The target is a Dabb family protein from an unclassified Vibrio, and the sequence used may be one domain of it. The site is a mostly helical surface spanning N69 to D90, together with K11 from a loop. The binder is an antibody Fv, whose residues are marked heavy or light and numbered sequentially along each chain. All structures are computer models, and all effects on binding are predicted by scoring those models rather than measured.

Target sequence: MIRHLMLVEMKPEATTNEIEIAKQAFIDIPTKIAGIEAVEWGTNNSPEGKNKAYDLAIVMTFTDDSARNIYLTHREHDALKVHFKKIIQDIVVLDYTVY

Starting design, the initial running best: VH: QVQLVQSGAEVKKPGSSVKVSCKASGGIFIAEPVGWVRQAPGQGLEWVGSVYMINGYTNYARKFQGRVTITADKSSNIAYMELTSLRFEDTAVYYCARNVDDENYPSLLFYDDLLGVWGQGTTVTVSS VL: QSALTQPPSASGSPGQSVTISCTGTYNDVEYYDDVSWYQQHAGKVPKLMIFEDSKRLSGVPDRFSGSKSGNTASLTVSGLQAEDEADYYCSSYDYYDRVVVFGGGTKLTVL

The two are predicted to dock like this:
Amino acid sequence: MIRHLMLVEMKPEATTNEIEIAKQAFIDIPTKIAGIEAVEWGTNNSPEGKNKAYDLAIVMTFTDDSARNIYLTHREHDALKVHFKKIIQDIVVLDYTVY
Amino acid sequence: QVQLVQSGAEVKKPGSSVKVSCKASGGIFIAEPVGWVRQAPGQGLEWVGSVYMINGYTNYARKFQGRVTITADKSSNIAYMELTSLRFEDTAVYYCARNVDDENYPSLLFYDDLLGVWGQGTTVTVSS
Amino acid sequence: QSALTQPPSASGSPGQSVTISCTGTYNDVEYYDDVSWYQQHAGKVPKLMIFEDSKRLSGVPDRFSGSKSGNTASLTVSGLQAEDEADYYCSSYDYYDRVVVFGGGTKLTVL
Repeated sequence: MIRHLMLVEMKPEATTNEIEIAKQAFIDIPTKIAGIEAVEWGTNNSPEGKNKAYDLAIVMTFTDDSARNIYLTHREHDALKVHFKKIIQDIVVLDYTVY
Repeated sequence: QVQLVQSGAEVKKPGSSVKVSCKASGGIFIAEPVGWVRQAPGQGLEWVGSVYMINGYTNYARKFQGRVTITADKSSNIAYMELTSLRFEDTAVYYCARNVDDENYPSLLFYDDLLGVWGQGTTVTVSS
Repeated sequence: QSALTQPPSASGSPGQSVTISCTGTYNDVEYYDDVSWYQQHAGKVPKLMIFEDSKRLSGVPDRFSGSKSGNTASLTVSGLQAEDEADYYCSSYDYYDRVVVFGGGTKLTVL
């Protein structure tokens, strides 16, 4: 399995409505693209204060590399990005294999 | 520093084909798409299409659909654009381009549609 | 199909400000959410200057500013200098067709 981890700094001006639309687009994407096993969305609740500027985590789990690559080039991913762009100040992406 | 180096100038006859190469040096751009843009003499920029290096997926502008084939050789870090059934109006400079990292905006590479690094251009002249 | 309309030319004297418009003529502005601006000096390759309507890349002077209102994006060059004489292109992503769209370009002359 492949995990696709996104650490997001949200724009200061992002509205609650914009954030909710982006969240729902991520939650819905498994119904539109095959090979997505899970989508997780969570705001930072670590007490350590080591999150720097990143206050949102999004974790997607794919069946394999091929499913992840199909997602990255998919029309529905483009549609998701229209909403996601509106809330992103900065993003760090890390992908890894789960055995 | 990523640099994009393109193949040399071409002179072609109407009805023939041309294939332009674009090699990345000074870095790896496997995950990012390579875009192709042309500019006819004295004209503006015109997007031709792109290829995702990770799986060879392509998008073409409608004007070129059916005449253009864009491919990627991930192992050699080279993208290709082939244009067939050449016409006089296909005379242009053909650029490859891709996104770039930016110190003010480390997330800039999130935007697949941005063209921050450009090749030197390949002049294609269609002449009888 | 795509339509980002720019004036073909603009001009100003050194030290003045000039604004170049970029108007979407396709009938749904949600497909042209973010606008980018490119500068091209004669005989040179294009250079990305601004993305996401108003964000300047590193090394782009503060006198270049971008904005968007409704269906029109604007590039304003203040404190014009001779080196600003170039062609300027707006660009956006057409989500529906999954293609990059360029405006027709504006030739900026510094008088």

Step 1 is heavy F110Y, in CDR-H3, where the phenylalanine lies against target K81, F84 and I88. The substitution is predicted to be neutral and is not kept. Tyrosine retains these contacts and also reaches target I91, so the added hydroxyl seems to be accommodated without benefit.

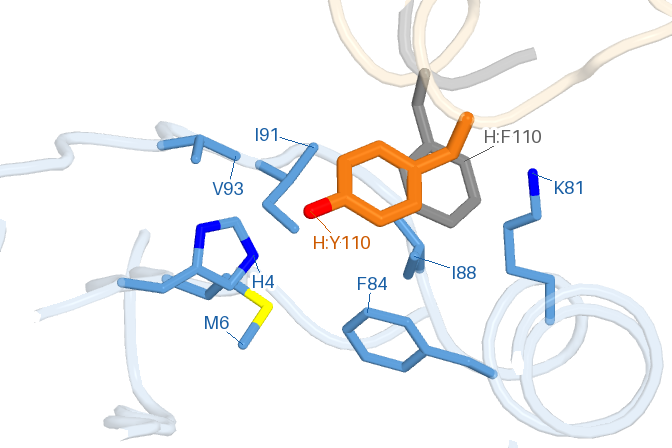
Heavy F110Y near target K81, F84, I88 and I91, with the old side chain gray, the new one orange and target residues blue, as in all close-ups. These views use one predicted model apiece and draw its polar contacts as dashes; only those that persist from model to model count as bonds in the text.

Step 2 is heavy Y52N/I54M, in CDR-H2. Heavy Y52 rests on target T73, and heavy I54 on target N69 and L72. Predicted affinity decreases, and the pair is dropped. Asparagine only grazes T73, while methionine keeps L72 but loses N69. Looser packing on the helix is a plausible cause, though the two effects cannot be separated.

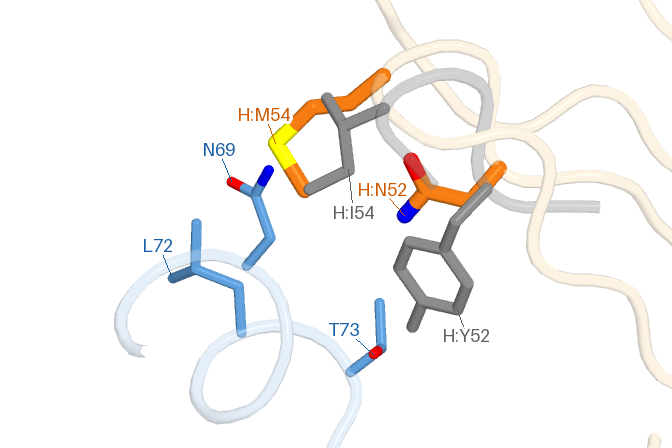
Heavy Y52N/I54M with target N69, L72 and T73.

Step 3 combines heavy S107Q with light Y95W. The CDR-H3 serine brushes target Q89, D90 and I91, and the CDR-L3 tyrosine lies on target D78 and V82. The pair is predicted to be neutral and is set aside. Glutamine makes only marginal contact with I88 and Q89, and tryptophan keeps D78 while trading V82 for A79.

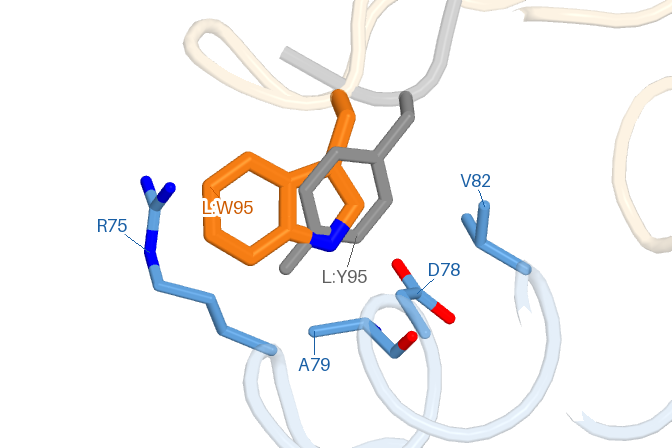
Light Y95W with target R75, D78, A79 and V82.

Step 4 is light R98H. This CDR-L3 arginine donates a hydrogen bond to the target T73 backbone, lies against target R75 and forms a salt bridge with target D78. The variant is a poorer predicted binder and is discarded. Its pose is too uncertain to assign contacts, but a short, rigid histidine may be unable to reach both T73 and D78.

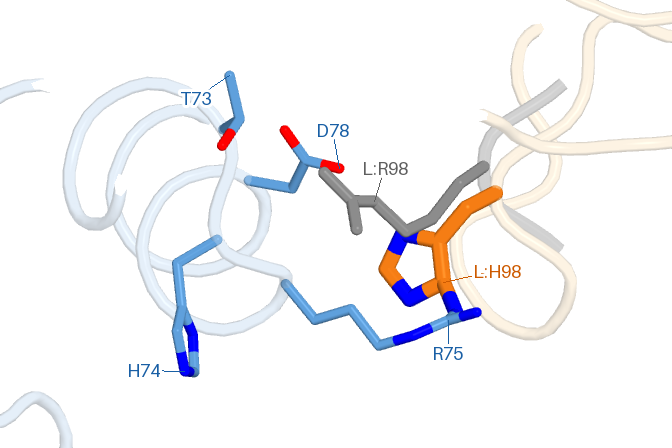
Light R98H with target T73, H74, R75 and D78.

Step 5 is heavy P106F, at a CDR-H3 proline that just reaches target D90. Predicted affinity is about unchanged, and proline stays. The phenyl ring settles against D90 and I91, but added packing at this edge of the site appears to count for little.

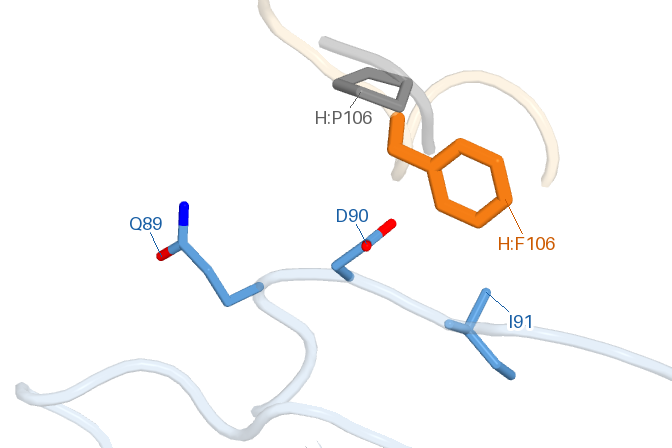
Heavy P106F with target Q89, D90 and I91, the old binder superposed on the new pose.

Step 6 is heavy Y57K/F110L. Heavy Y57, in CDR-H2, rests on target T73, and heavy F110 on target K81, F84 and I88. The modelled interface improves, and this design becomes the running best. Lysine still lies against T73 and adds a hydrogen bond to its backbone, and heavy I54 now meets T73 as well. Leucine keeps only I88. The added bond and closer fit around T73 could explain the gain, but neither substitution can be credited alone.

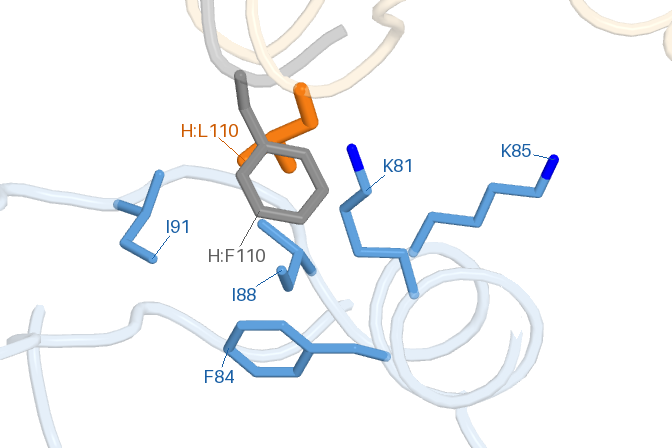
Heavy F110L with target K81, F84, K85, I88 and I91.

Step 7 is heavy S107N, where the serine now skims target I88 and Q89. The substitution is predicted to be neutral and is not retained. Asparagine makes fuller contact with I88, although a polar amide probably gains little from an aliphatic neighbour.

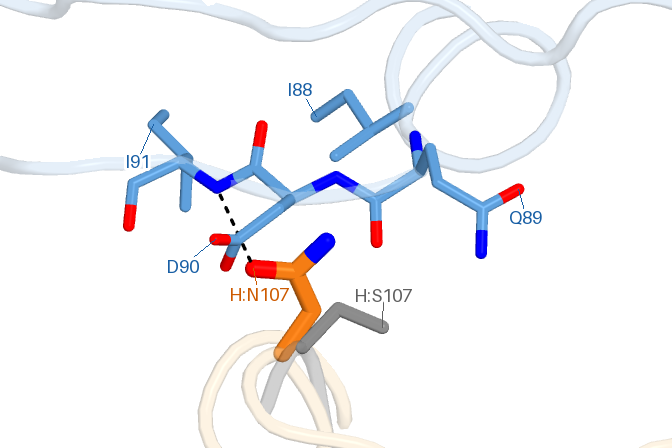
Heavy S107N with target I88, Q89, D90 and I91.

Step 8 is heavy I54K, replacing the isoleucine that covers target N69, L72 and T73. Predicted affinity decreases sharply, so isoleucine stays. No reliable pose emerges. Placing a charged, flexible side chain against L72 is likely to be costly.

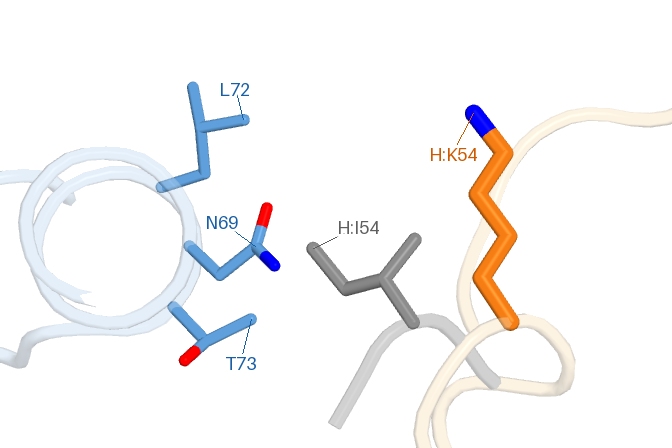
Heavy I54K with target N69, L72 and T73.

Step 9 is heavy I54G, which removes the same side chain from target N69, L72 and T73. This is predicted to be strongly deleterious and is rejected. The pose is again uncertain. Together, the lysine and glycine results suggest that the position needs nonpolar bulk.

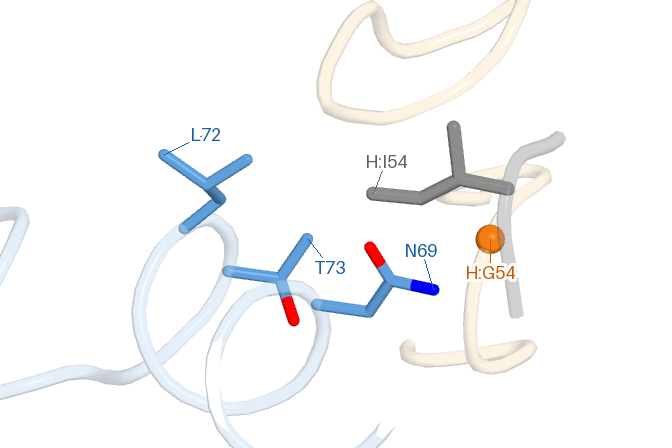
Heavy I54G with target N69, L72 and T73.

Step 10 is heavy L110N, at the leucine resting on target I88. The variant is inferior by the score, and leucine is retained. Asparagine has only glancing contact with K81, I88 and I91. Because it is close to leucine in size, and both aromatic residues pack here, its polarity is the likely problem.

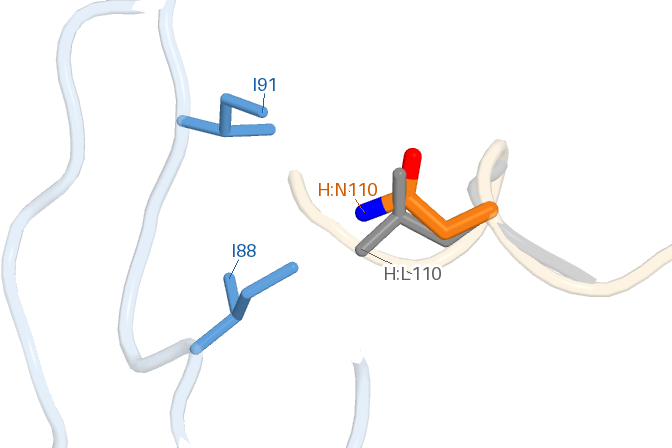
Heavy L110N with target I88 and I91.

Step 11 is light R98Q, at the arginine that engages the target T73 backbone, R75 and D78. Predicted affinity increases, and the variant becomes the running best. Glutamine keeps the T73 hydrogen bond and the R75 contact, and replaces the D78 salt bridge with a hydrogen bond. Light Y93 gains packing against target D78, and light Y95 gains target A79 while losing a hydrogen bond to target K85. Glutamine may suit the position because it avoids a positive charge beside R75 while offering more flexible reach than histidine.

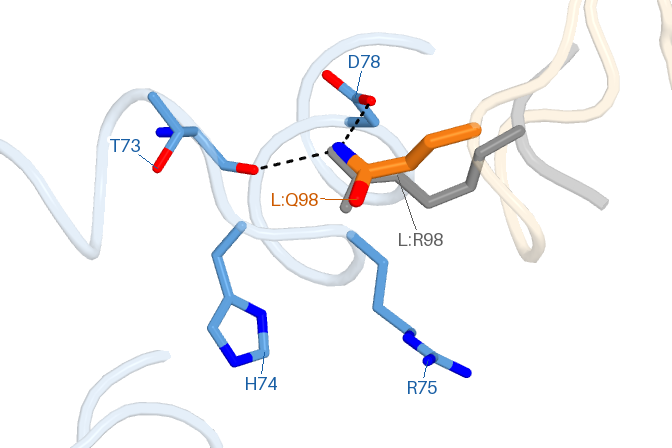
Light R98Q with target T73, H74, R75 and D78.

Step 12 is heavy D112S. This CDR-H3 aspartate forms a salt bridge with target K81 but also sits near the like charge of target D78. The substitution is predicted to be beneficial and joins the running best. Serine hydrogen-bonds to both D78 and K81. Its small hydroxyl can donate and accept, and relief of the repulsion apparently outweighs the lost salt bridge.

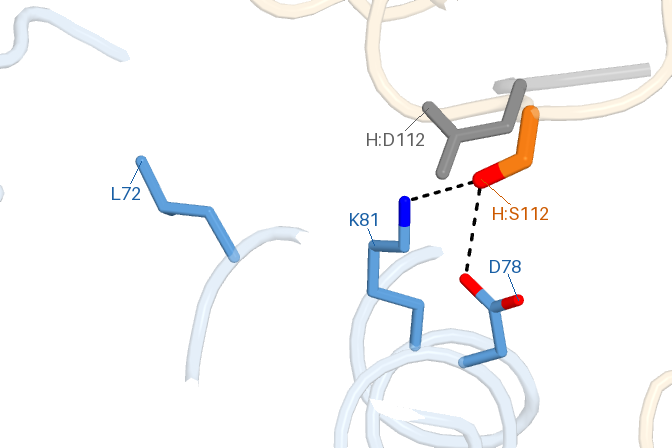
Heavy D112S with target L72, D78 and K81.

Step 13 is heavy Y52L, at the tyrosine lying on target T73. The modelled interface deteriorates severely, and tyrosine stays. The complex cannot be placed with confidence, so the cause is uncertain. Leucine may fail to reproduce the broad, flat contact of the ring, which is consistent with the weak contact of asparagine in step 2.

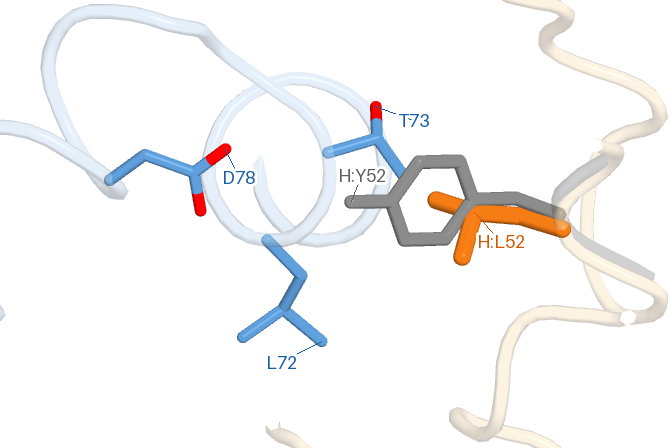
Heavy Y52L with target L72, T73 and D78, the variant superposed on the earlier design's pose.

Step 14 is heavy S112H, replacing the serine that bridges target D78 and K81. Predicted affinity decreases, and the variant is dropped. Histidine bonds to K81 but not to D78. Removing the negative charge therefore seems insufficient unless the side chain also fits between both partners.

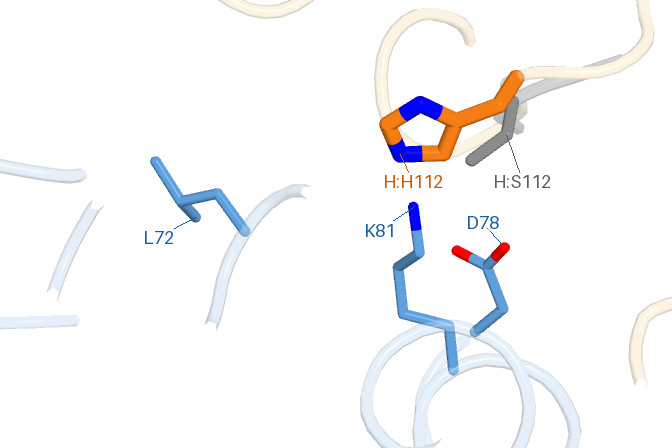
Heavy S112H with target L72, D78 and K81.

Step 15 pairs heavy K57Y with light Q98R, restoring the starting residues. The lysine lies on target T73 and bonds to its backbone, while the glutamine engages that backbone, R75 and D78. The result is a much poorer predicted binder and is not carried forward. Arginine keeps these partners and regains its salt bridge, but tyrosine only skims T73. Hydrogen bonds from heavy N55 to the target N69 backbone and from heavy S112 to target D78 also disappear. The result agrees with steps 6 and 11, without showing how the loss divides between the substitutions.

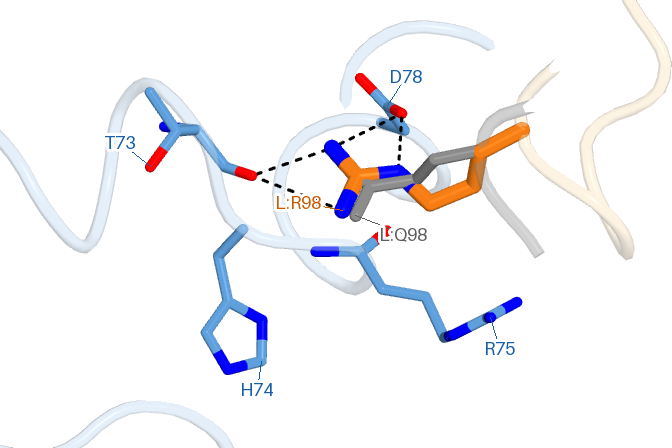
Light Q98R with target T73, H74, R75 and D78.

Step 16 is heavy P106N, where the proline now rests against target D90. The substitution is predicted to be neutral, and the running best stands. Asparagine hydrogen-bonds to D90 and the I91 backbone, and heavy L110 picks up packing with target F84 and I88. These added contacts do not explain the unchanged outcome, although phenylalanine at this position also made little difference.

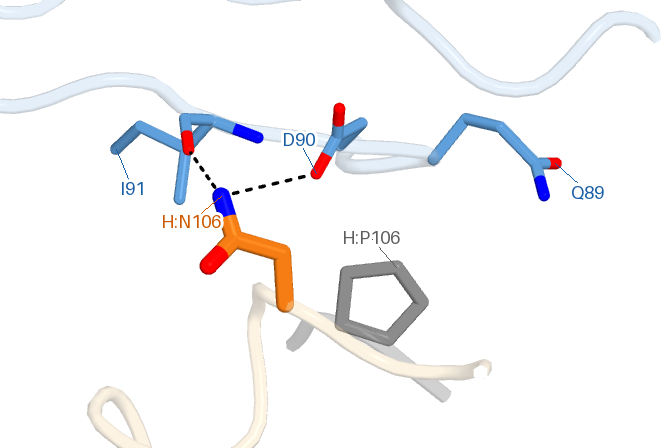
Heavy P106N with target Q89, D90 and I91.

The best design overall is that of step 12, carrying heavy Y57K/F110L/D112S and light R98Q. It is a far better predicted binder than the starting design, and its interface is modelled with confidence.

Final design: VH: QVQLVQSGAEVKKPGSSVKVSCKASGGIFIAEPVGWVRQAPGQGLEWVGSVYMINGKTNYARKFQGRVTITADKSSNIAYMELTSLRFEDTAVYYCARNVDDENYPSLLLYSDLLGVWGQGTTVTVSS VL: QSALTQPPSASGSPGQSVTISCTGTYNDVEYYDDVSWYQQHAGKVPKLMIFEDSKRLSGVPDRFSGSKSGNTASLTVSGLQAEDEADYYCSSYDYYDQVVVFGGGTKLTVL

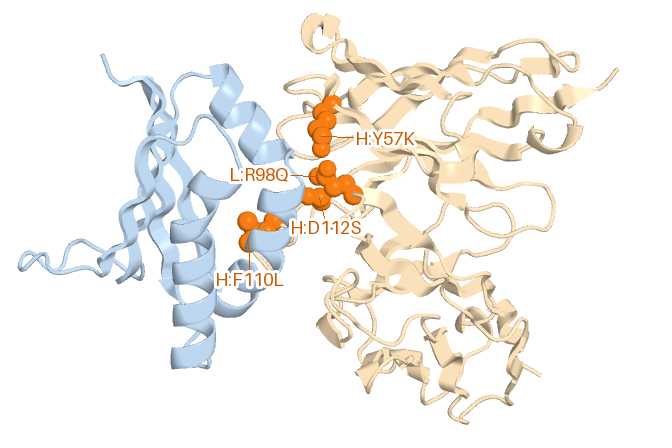
The final complex, with the target pale blue, the binder pale orange and side chains that differ from the start as orange spheres.

The predictions favor close coverage of target N69, L72 and T73, with an aromatic ring at heavy 52 and nonpolar bulk such as isoleucine at heavy 54. Hydrogen bonds from heavy N55 and K57 complete this patch, although the lysine was never tested alone. Around target R75, D78 and K81, they favor uncharged hydrogen-bonding side chains of suitable reach, namely glutamine at light 98 and serine at heavy 112. Heavy 110 is best kept hydrophobic, and in the final model its leucine lies against target K85 and makes a backbone hydrogen bond to target K81. Salt bridges from light D33 and D34 to target K85, and from light E52 to target K11, are also present but untested.

The predictions disfavor lysine or glycine at heavy 54, leucine at heavy 52, asparagine at heavy 110, and histidine at light 98 or heavy 112. They also argue against keeping a salt bridge that brings like charges together. Additional contacts from heavy 106 and 107 to the target I88–I91 edge offer little predicted gain.